Engineer: The target is a TIGR02757 family protein from Bacillota: MYNKEEILRKVDILYNMWKKGSLGGEVMPEDANPHLEKSSLENYLYFTLPMALNYQRNSYKLWESALNTYNDEETNFVFNPKICLEKTFEDVQYALVKYKIALQKQKQTEIWLSLCKTFVELYDGDIRKLFDSLDNDVNKIKNFIQKENKKKFPYLSGTKICNYWLYVIYQYTDRKYKNINQLTVAPDTHVIQATHKLGLITDEELNRSDVQLIVVERWNELFKGTKYNPIDIHTPLWLWSRNGFKEVINVE

The starting minibinder is: MERLDLSPEERREAFRALKEAYAERMKELREALREAKERGASEEELERIRRAKKRVVEAFLRIFRML

In silico complex, binder last:
Amino acid sequence: MYNKEEILRKVDILYNMWKKGSLGGEVMPEDANPHLEKSSLENYLYFTLPMALNYQRNSYKLWESALNTYNDEETNFVFNPKICLEKTFEDVQYALVKYKIALQKQKQTEIWLSLCKTFVELYDGDIRKLFDSLDNDVNKIKNFIQKENKKKFPYLSGTKICNYWLYVIYQYTDRKYKNINQLTVAPDTHVIQATHKLGLITDEELNRSDVQLIVVERWNELFKGTKYNPIDIHTPLWLWSRNGFKEVINVE
Amino acid sequence: MERLDLSPEERREAFRALKEAYAERMKELREALREAKERGASEEELERIRRAKKRVVEAFLRIFRML
């Protein structure tokens, strides 16, 4: 059993360290990007399509692969849904494999093309309309993608991927959300380890098969009635763990 | 690959400088390539621009990995 007030004091310290740049700055996997105009459709697509493939792999390598793919004229077209649908499957597969955006070459090309088809069919290729049509409301967006249209958004509709994709869009585009408190931490290895290090989960809970759900729910519960949205702690936790917990979080 | 031994503030500044330089240079090279294609430039000239873009990306990633 954890002491809620003690954990919240540690959260305040960690969060403020991150805000001051004390946790290694802002070097996240997604920071390896082409630095496109934040409001542009191209920028939205760049941060959307590779996200569906961001599972069971190293995220730094994924975004390096995406950057190389974007900057090669032979392969750049994969980031345009309309052009992807004009190409053969084999042409798209080659482009996704050349710099290893796709590791599971058949399956991940299918995912990519399925998303391209959805974006063209629903939004004429302009995925910014998705956010506009749902009033920038996280609740409406999650319901639309994960419940009403799950099959149209393969992998992007996943609990972890959808949530983190919306956070990446928030960080790297001009998009502002209503109900941002509905974004949770994305419970990857770093977030789980940092959550355990703070004392919010026990050694037993750390070893459970459902530890990802426990971590998400525990942060949601802890932050109810506080100034924090659950997503606020994601990057501080992630960087702290990535930096090997060098930064000491003592409340004494 | 070893990360640079920088203070958090130094790392943040280094990344901002890297990002700004990369964005500016890549914008110039993308425009140069578009303009060269429009005027029907030789394949040799187009390839020089493509290699310059590739070198800029490689330099960015090399430094980024150290941050």

Analyst: All structures and mutation effects here come from computational prediction, not measurement.

Engineer: The first round mutates the binder with K19->Y, Y22->V and F60->R. On the target, K19 rests against H35, Y22 touches P34 and hydrogen-bonds to N71, and F60 covers A32 and L67. What happens?

Analyst: Predicted binding is about unchanged, so the starting design stays. The binder shifts, with Y19 and R60 both hydrogen-bonding to the backbone of target D31, while V22 has no stable contact. The new bonds may offset the lost packing.

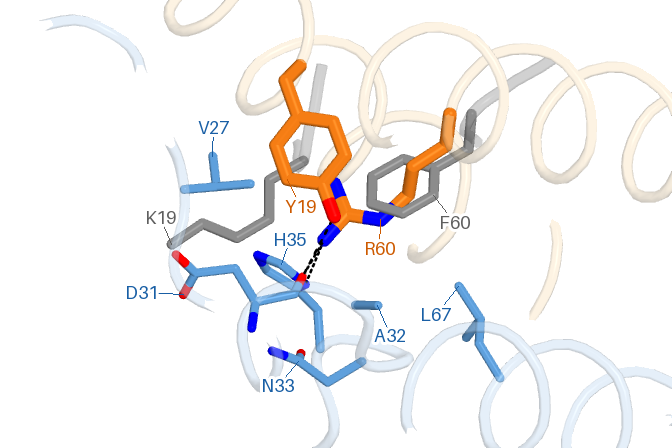
Binder F60->R and K19->Y near target D31, A32, H35 and L67, with old side chains gray, new ones orange and target residues blue. Each close-up shows one of several predicted models, with close polar atoms joined by dashes; the description keeps to bonds found in a majority of the models.

Engineer: What about F15->K and R65->H? F15, in the first helix, lies against target V27 and D31. R65, in the second, forms a salt bridge with target E64.

Analyst: That scores far below the start, and the binder cannot be placed reliably. Losing either the aromatic packing or the charge pair could be responsible.

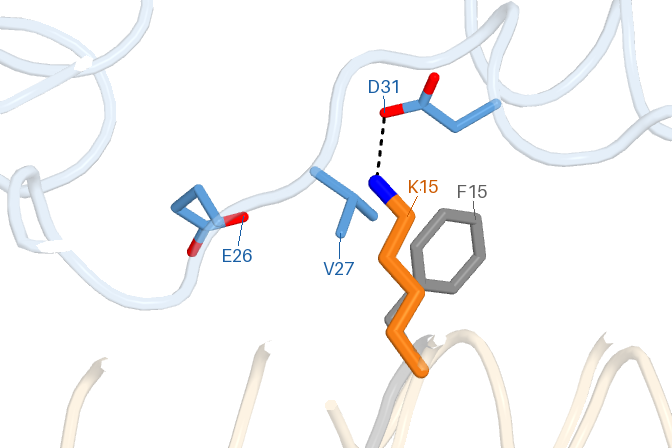
Binder F15->K with target E26, V27 and D31.

Engineer: Next come K19->T, R30->M and F64->K. K19 touches target H35, R30 grazes the surface around target P34 and N71, and F64 sits among target V27, D31, A32 and Y60.

Analyst: Predicted binding is far weaker, with no dependable pose. Putting a charge into the largely nonpolar site of F64 is a plausible cause, though the other mutations may contribute.

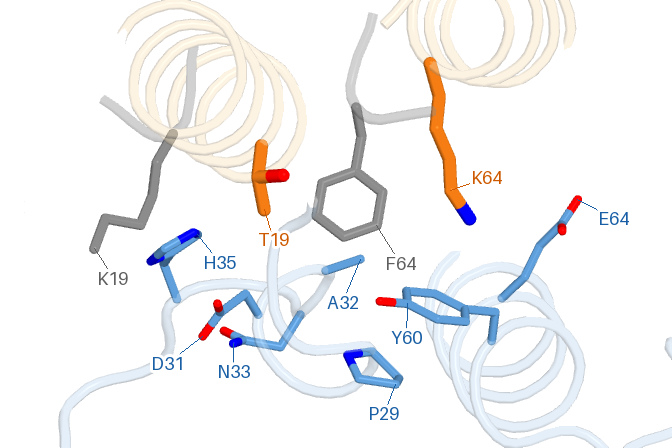
Binder F64->K and K19->T with target D31, A32, H35 and Y60.

Engineer: And P8->T with F64->V? P8, early in the first helix, contacts target S22, and F64 fills the site just described.

Analyst: This also scores far below the start, and its placement is uncertain. Both variants lacking a ring at position 64 fare badly, suggesting that the site needs a large side chain, but neither changes that position alone.

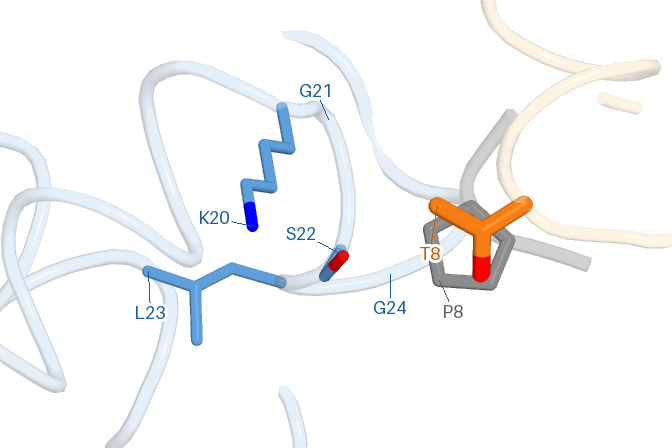
Binder P8->T beside the target stretch from K20 to G24.

Engineer: What does A23->V do? This first-helix alanine only brushes target H35.

Analyst: Predicted binding is far stronger, making this the best design so far. V23 now packs against target H35, as does binder Y22. Valine's extra methyl groups probably fill a gap beside the histidine ring.

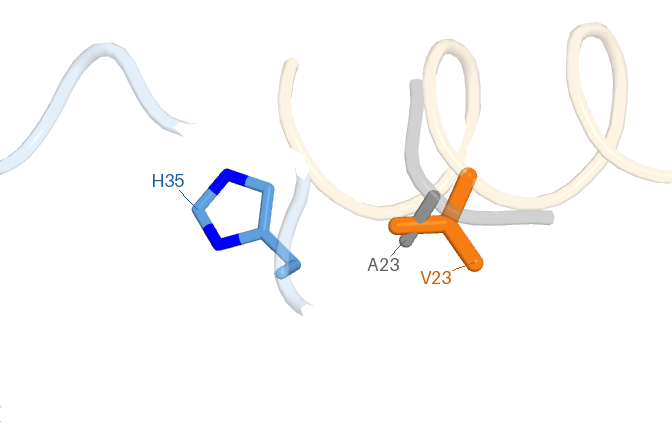
Binder A23->V next to target H35.

Engineer: On top of V23 come F15->Y and K53->I. Here F15 touches target D31, and K53, in the second helix, just reaches target N71.

Analyst: The pair scores above the best design so far, and both are kept. Y15 lies against target E26 and D31 and hydrogen-bonds to the D31 backbone, while I53 remains marginal. Adding a hydroxyl while retaining the ring is the likelier explanation, although I53 could also matter.

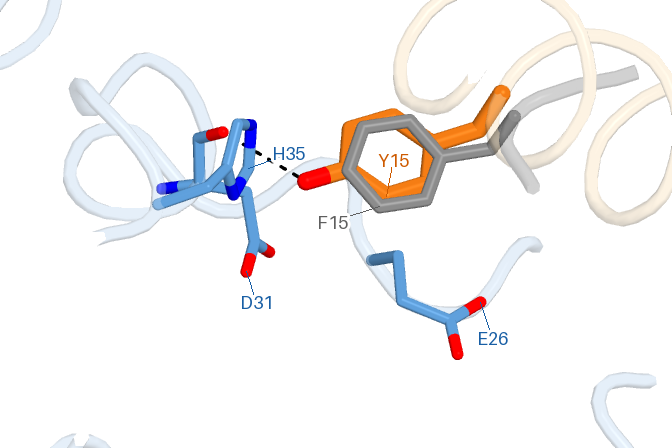
Binder F15->Y with target E26, D31 and H35.

Engineer: How about P8->G, R30->K and V56->T? P8 touches target S22, R30 now hydrogen-bonds to target N71, and V56 has no consistent partner.

Analyst: Predicted binding is stronger, so all three carry forward. G8 makes a backbone-to-backbone hydrogen bond with target G24, K30 keeps the N71 bond, and T56 still lacks a partner. Binder R12 also meets target G24, and the backbone of binder L6 bonds to target K246. Removing proline frees a backbone amide and may let this end settle closer, but its share is not isolated.

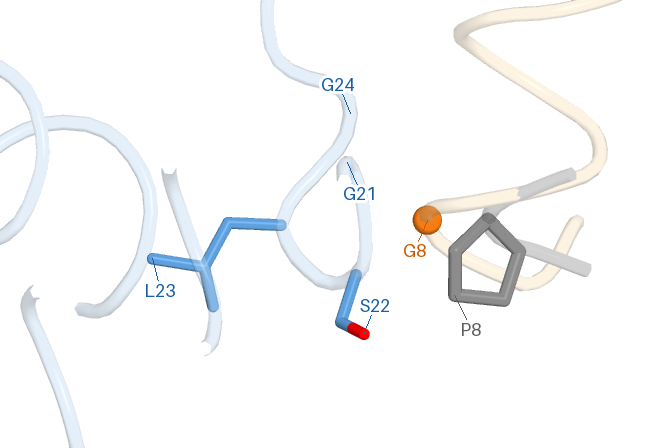
Binder P8->G beside target G21, S22, L23 and G24.

Engineer: Now R3->Q, Y22->I and K30->I. R3, in a loop, hydrogen-bonds to target N243 and the backbone of R242. Y22 leans on target H35, and both Y22 and K30 bond to target N71.

Analyst: This falls far below the best design so far, without a trustworthy pose. Isoleucine side chains cannot hydrogen-bond to N71, and glutamine has less reach than arginine, so several anchors may be lost together.

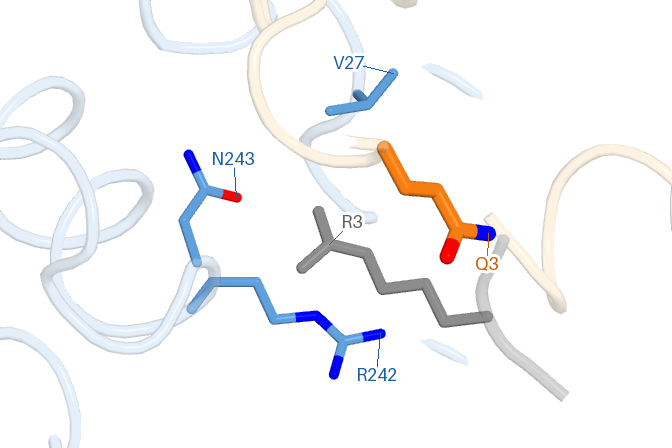
Binder R3->Q, laid onto the earlier design's pose, with target V27, R242 and N243.

Engineer: What of K30->N with F64->Y? K30 bonds to target N71, and F64 contacts target V27, D31, A32 and Y60.

Analyst: It scores about level, and neither mutation is kept. In a shifted pose, Y64 bonds to the backbones of target P29 and Y60, and N30 to those of target P34 and H35. Binder R3 loses its hold on target R242, so gains and losses may cancel.

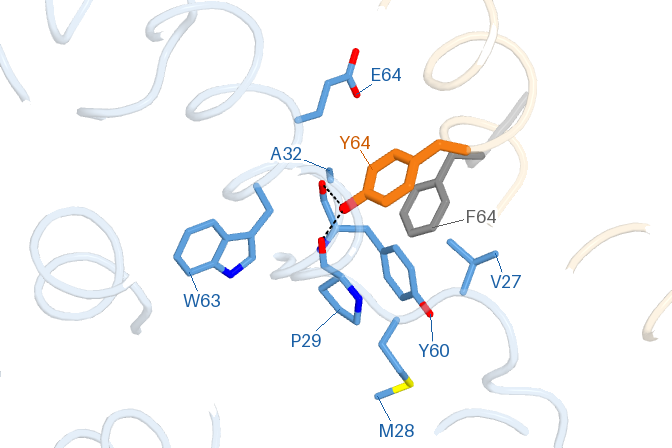
Binder F64->Y among target V27, P29, A32, Y60 and E64.

Engineer: And Y15->R alone? The tyrosine covers target E26, V27 and D31 and bonds to the D31 backbone.

Analyst: Predicted binding becomes far weaker. R15 retains only the V27 contact, and binder L6, R12 and R16 lose contacts too. The aromatic ring seems to seat this whole stretch against the target in a way flexible arginine cannot.

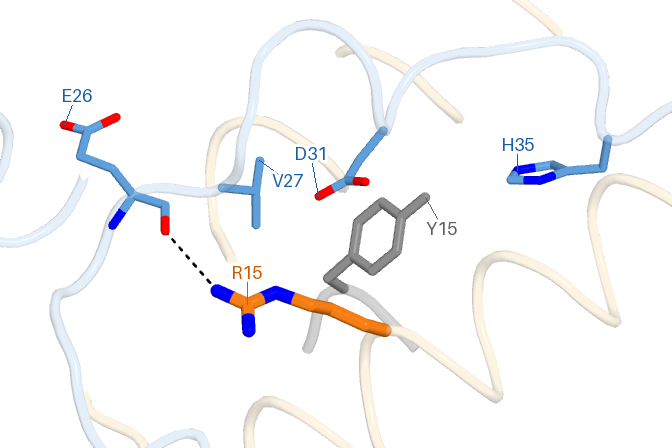
Binder Y15->R with target E26, V27, D31 and H35.

Engineer: Suppose Y15->R comes with R65->E. Y15 has those same contacts, and R65 pairs with target E64 while lying near the positive target K61.

Analyst: Again the variant scores far below the best design so far, now with no reliable placement. Y15->R is damaging by itself. Glutamate at 65 might suit K61, but it would replace the E64 salt bridge with repulsion.

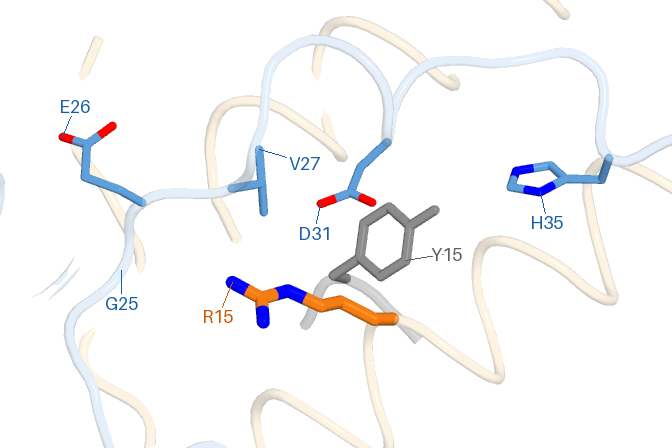
Binder Y15->R near target G25, E26, V27, D31 and H35.

Engineer: What follows from D5->E and L61->S? Loop residue D5 grazes target K246, and L61, in the second helix, rests on target E64 and L67.

Analyst: Weaker predicted binding. S61 still touches E64 but loses L67, and E5 makes no lasting contact. Small, polar serine probably cannot replace the packing between leucines, though E5 may share the blame.

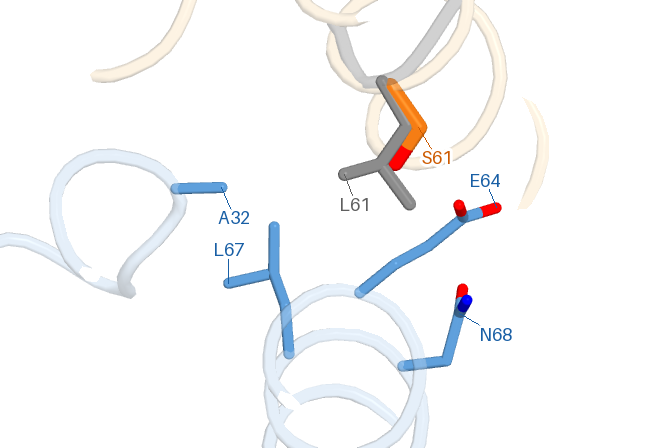
Binder L61->S with target A32, E64, L67 and N68.

Engineer: How does K54->H fare? This second-helix lysine has no regular contact with the target.

Analyst: Predicted binding hardly moves, and K54 stays. H54 only skims target N68 and Y99, apparently too lightly to matter.

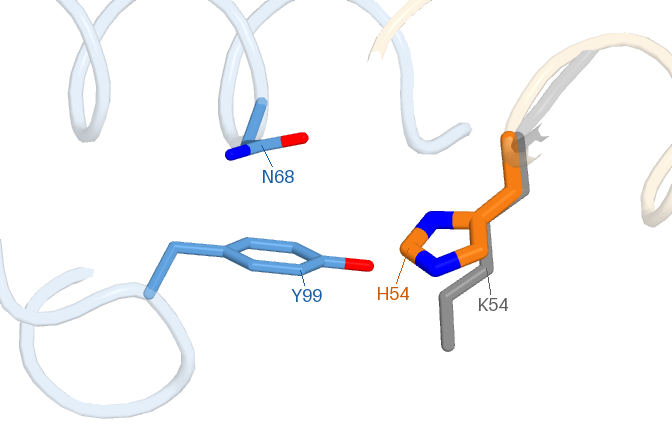
Binder K54->H near target N68 and Y99.

Engineer: And K37->R, where the first-helix lysine forms a salt bridge with target E73?

Analyst: The two score about the same, so lysine is retained. Arginine makes the same bridge, suggesting that either positive side chain serves.

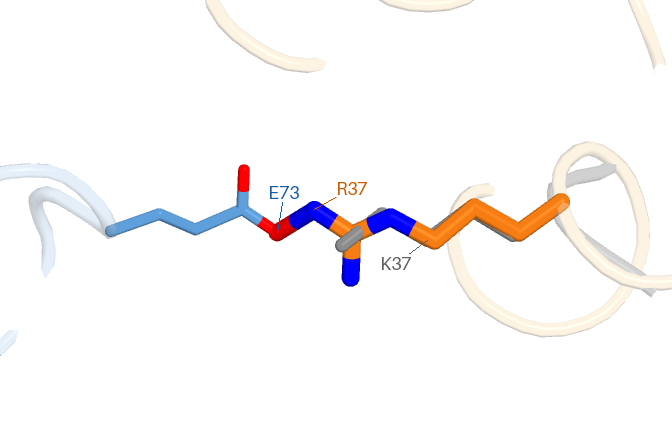
Binder K37->R with target E73.

Engineer: Next are R3->K and M26->I. R3 lies along target R242, bonding to its backbone and to N243. M26, in the first helix, presses on target N71.

Analyst: This scores below the best design so far. K3 loses the bonds and packing but stays near the like charge of R242, and I26 scarcely reaches N71. Arginine's hydrogen bonds may compensate for that repulsion, and methionine's length may help it reach, but the effects cannot be separated.

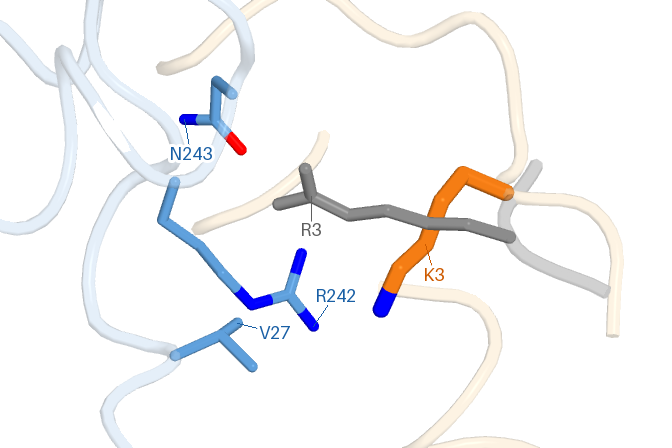
Binder R3->K with target V27, R242 and N243.

Engineer: What about R16->K? This first-helix arginine lies against target E26 and forms a salt bridge with it.

Analyst: Predicted binding is much the same, and R16 stays. K16 has no persistent target contact, so that bridge appears to contribute little. The contacts alone do not explain why.

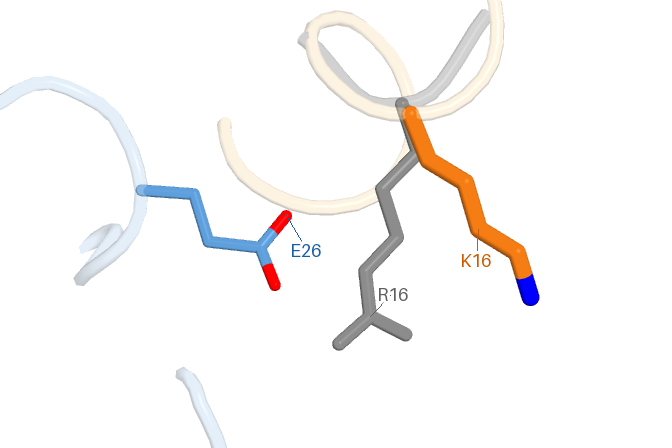
Binder R16->K beside target E26.

Engineer: Which design is best overall?

Analyst: The one carrying A23->V, F15->Y, K53->I, P8->G, R30->K and V56->T. It scores far above the start and has a confidently predicted interface: MERLDLSGEERREAYRALKEAYVERMKELKEALREAKERGASEEELERIRRAIKRTVEAFLRIFRML

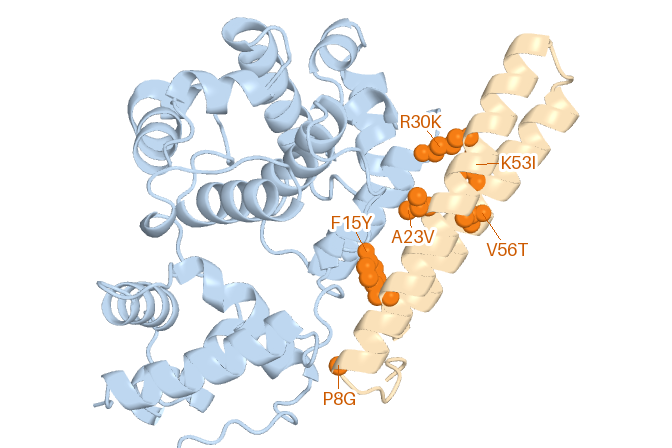
The final complex, with the target pale blue, the binder pale orange and side chains that differ from the start as orange spheres.

Engineer: What does this target want from a binder?

Analyst: The predictions most clearly favor valine at binder position 23, against target H35, and an aromatic ring at 15, probably best as tyrosine bonding to the backbone of target D31. Along the second helix, they support nonpolar V57, F60 and L61 around target L67, and a ring at 64 against target V27, A32 and Y60.

With less certainty, since the mutations came in groups, they favor glycine at 8 beside target G24, arginine at 3 for target R242 and N243, and Y22, M26 and K30 around target N71. Positive side chains at 37 and 50 pair with target E73, and one at 65 with target E64. Lysine and arginine score alike at 16 and 37.

The changes to avoid are those that accompany weaker predicted binding: a positive side chain at 15, a small or charged one at 64, serine at 61, or loss of the hydrogen bonds at 3, 22 and 30 together.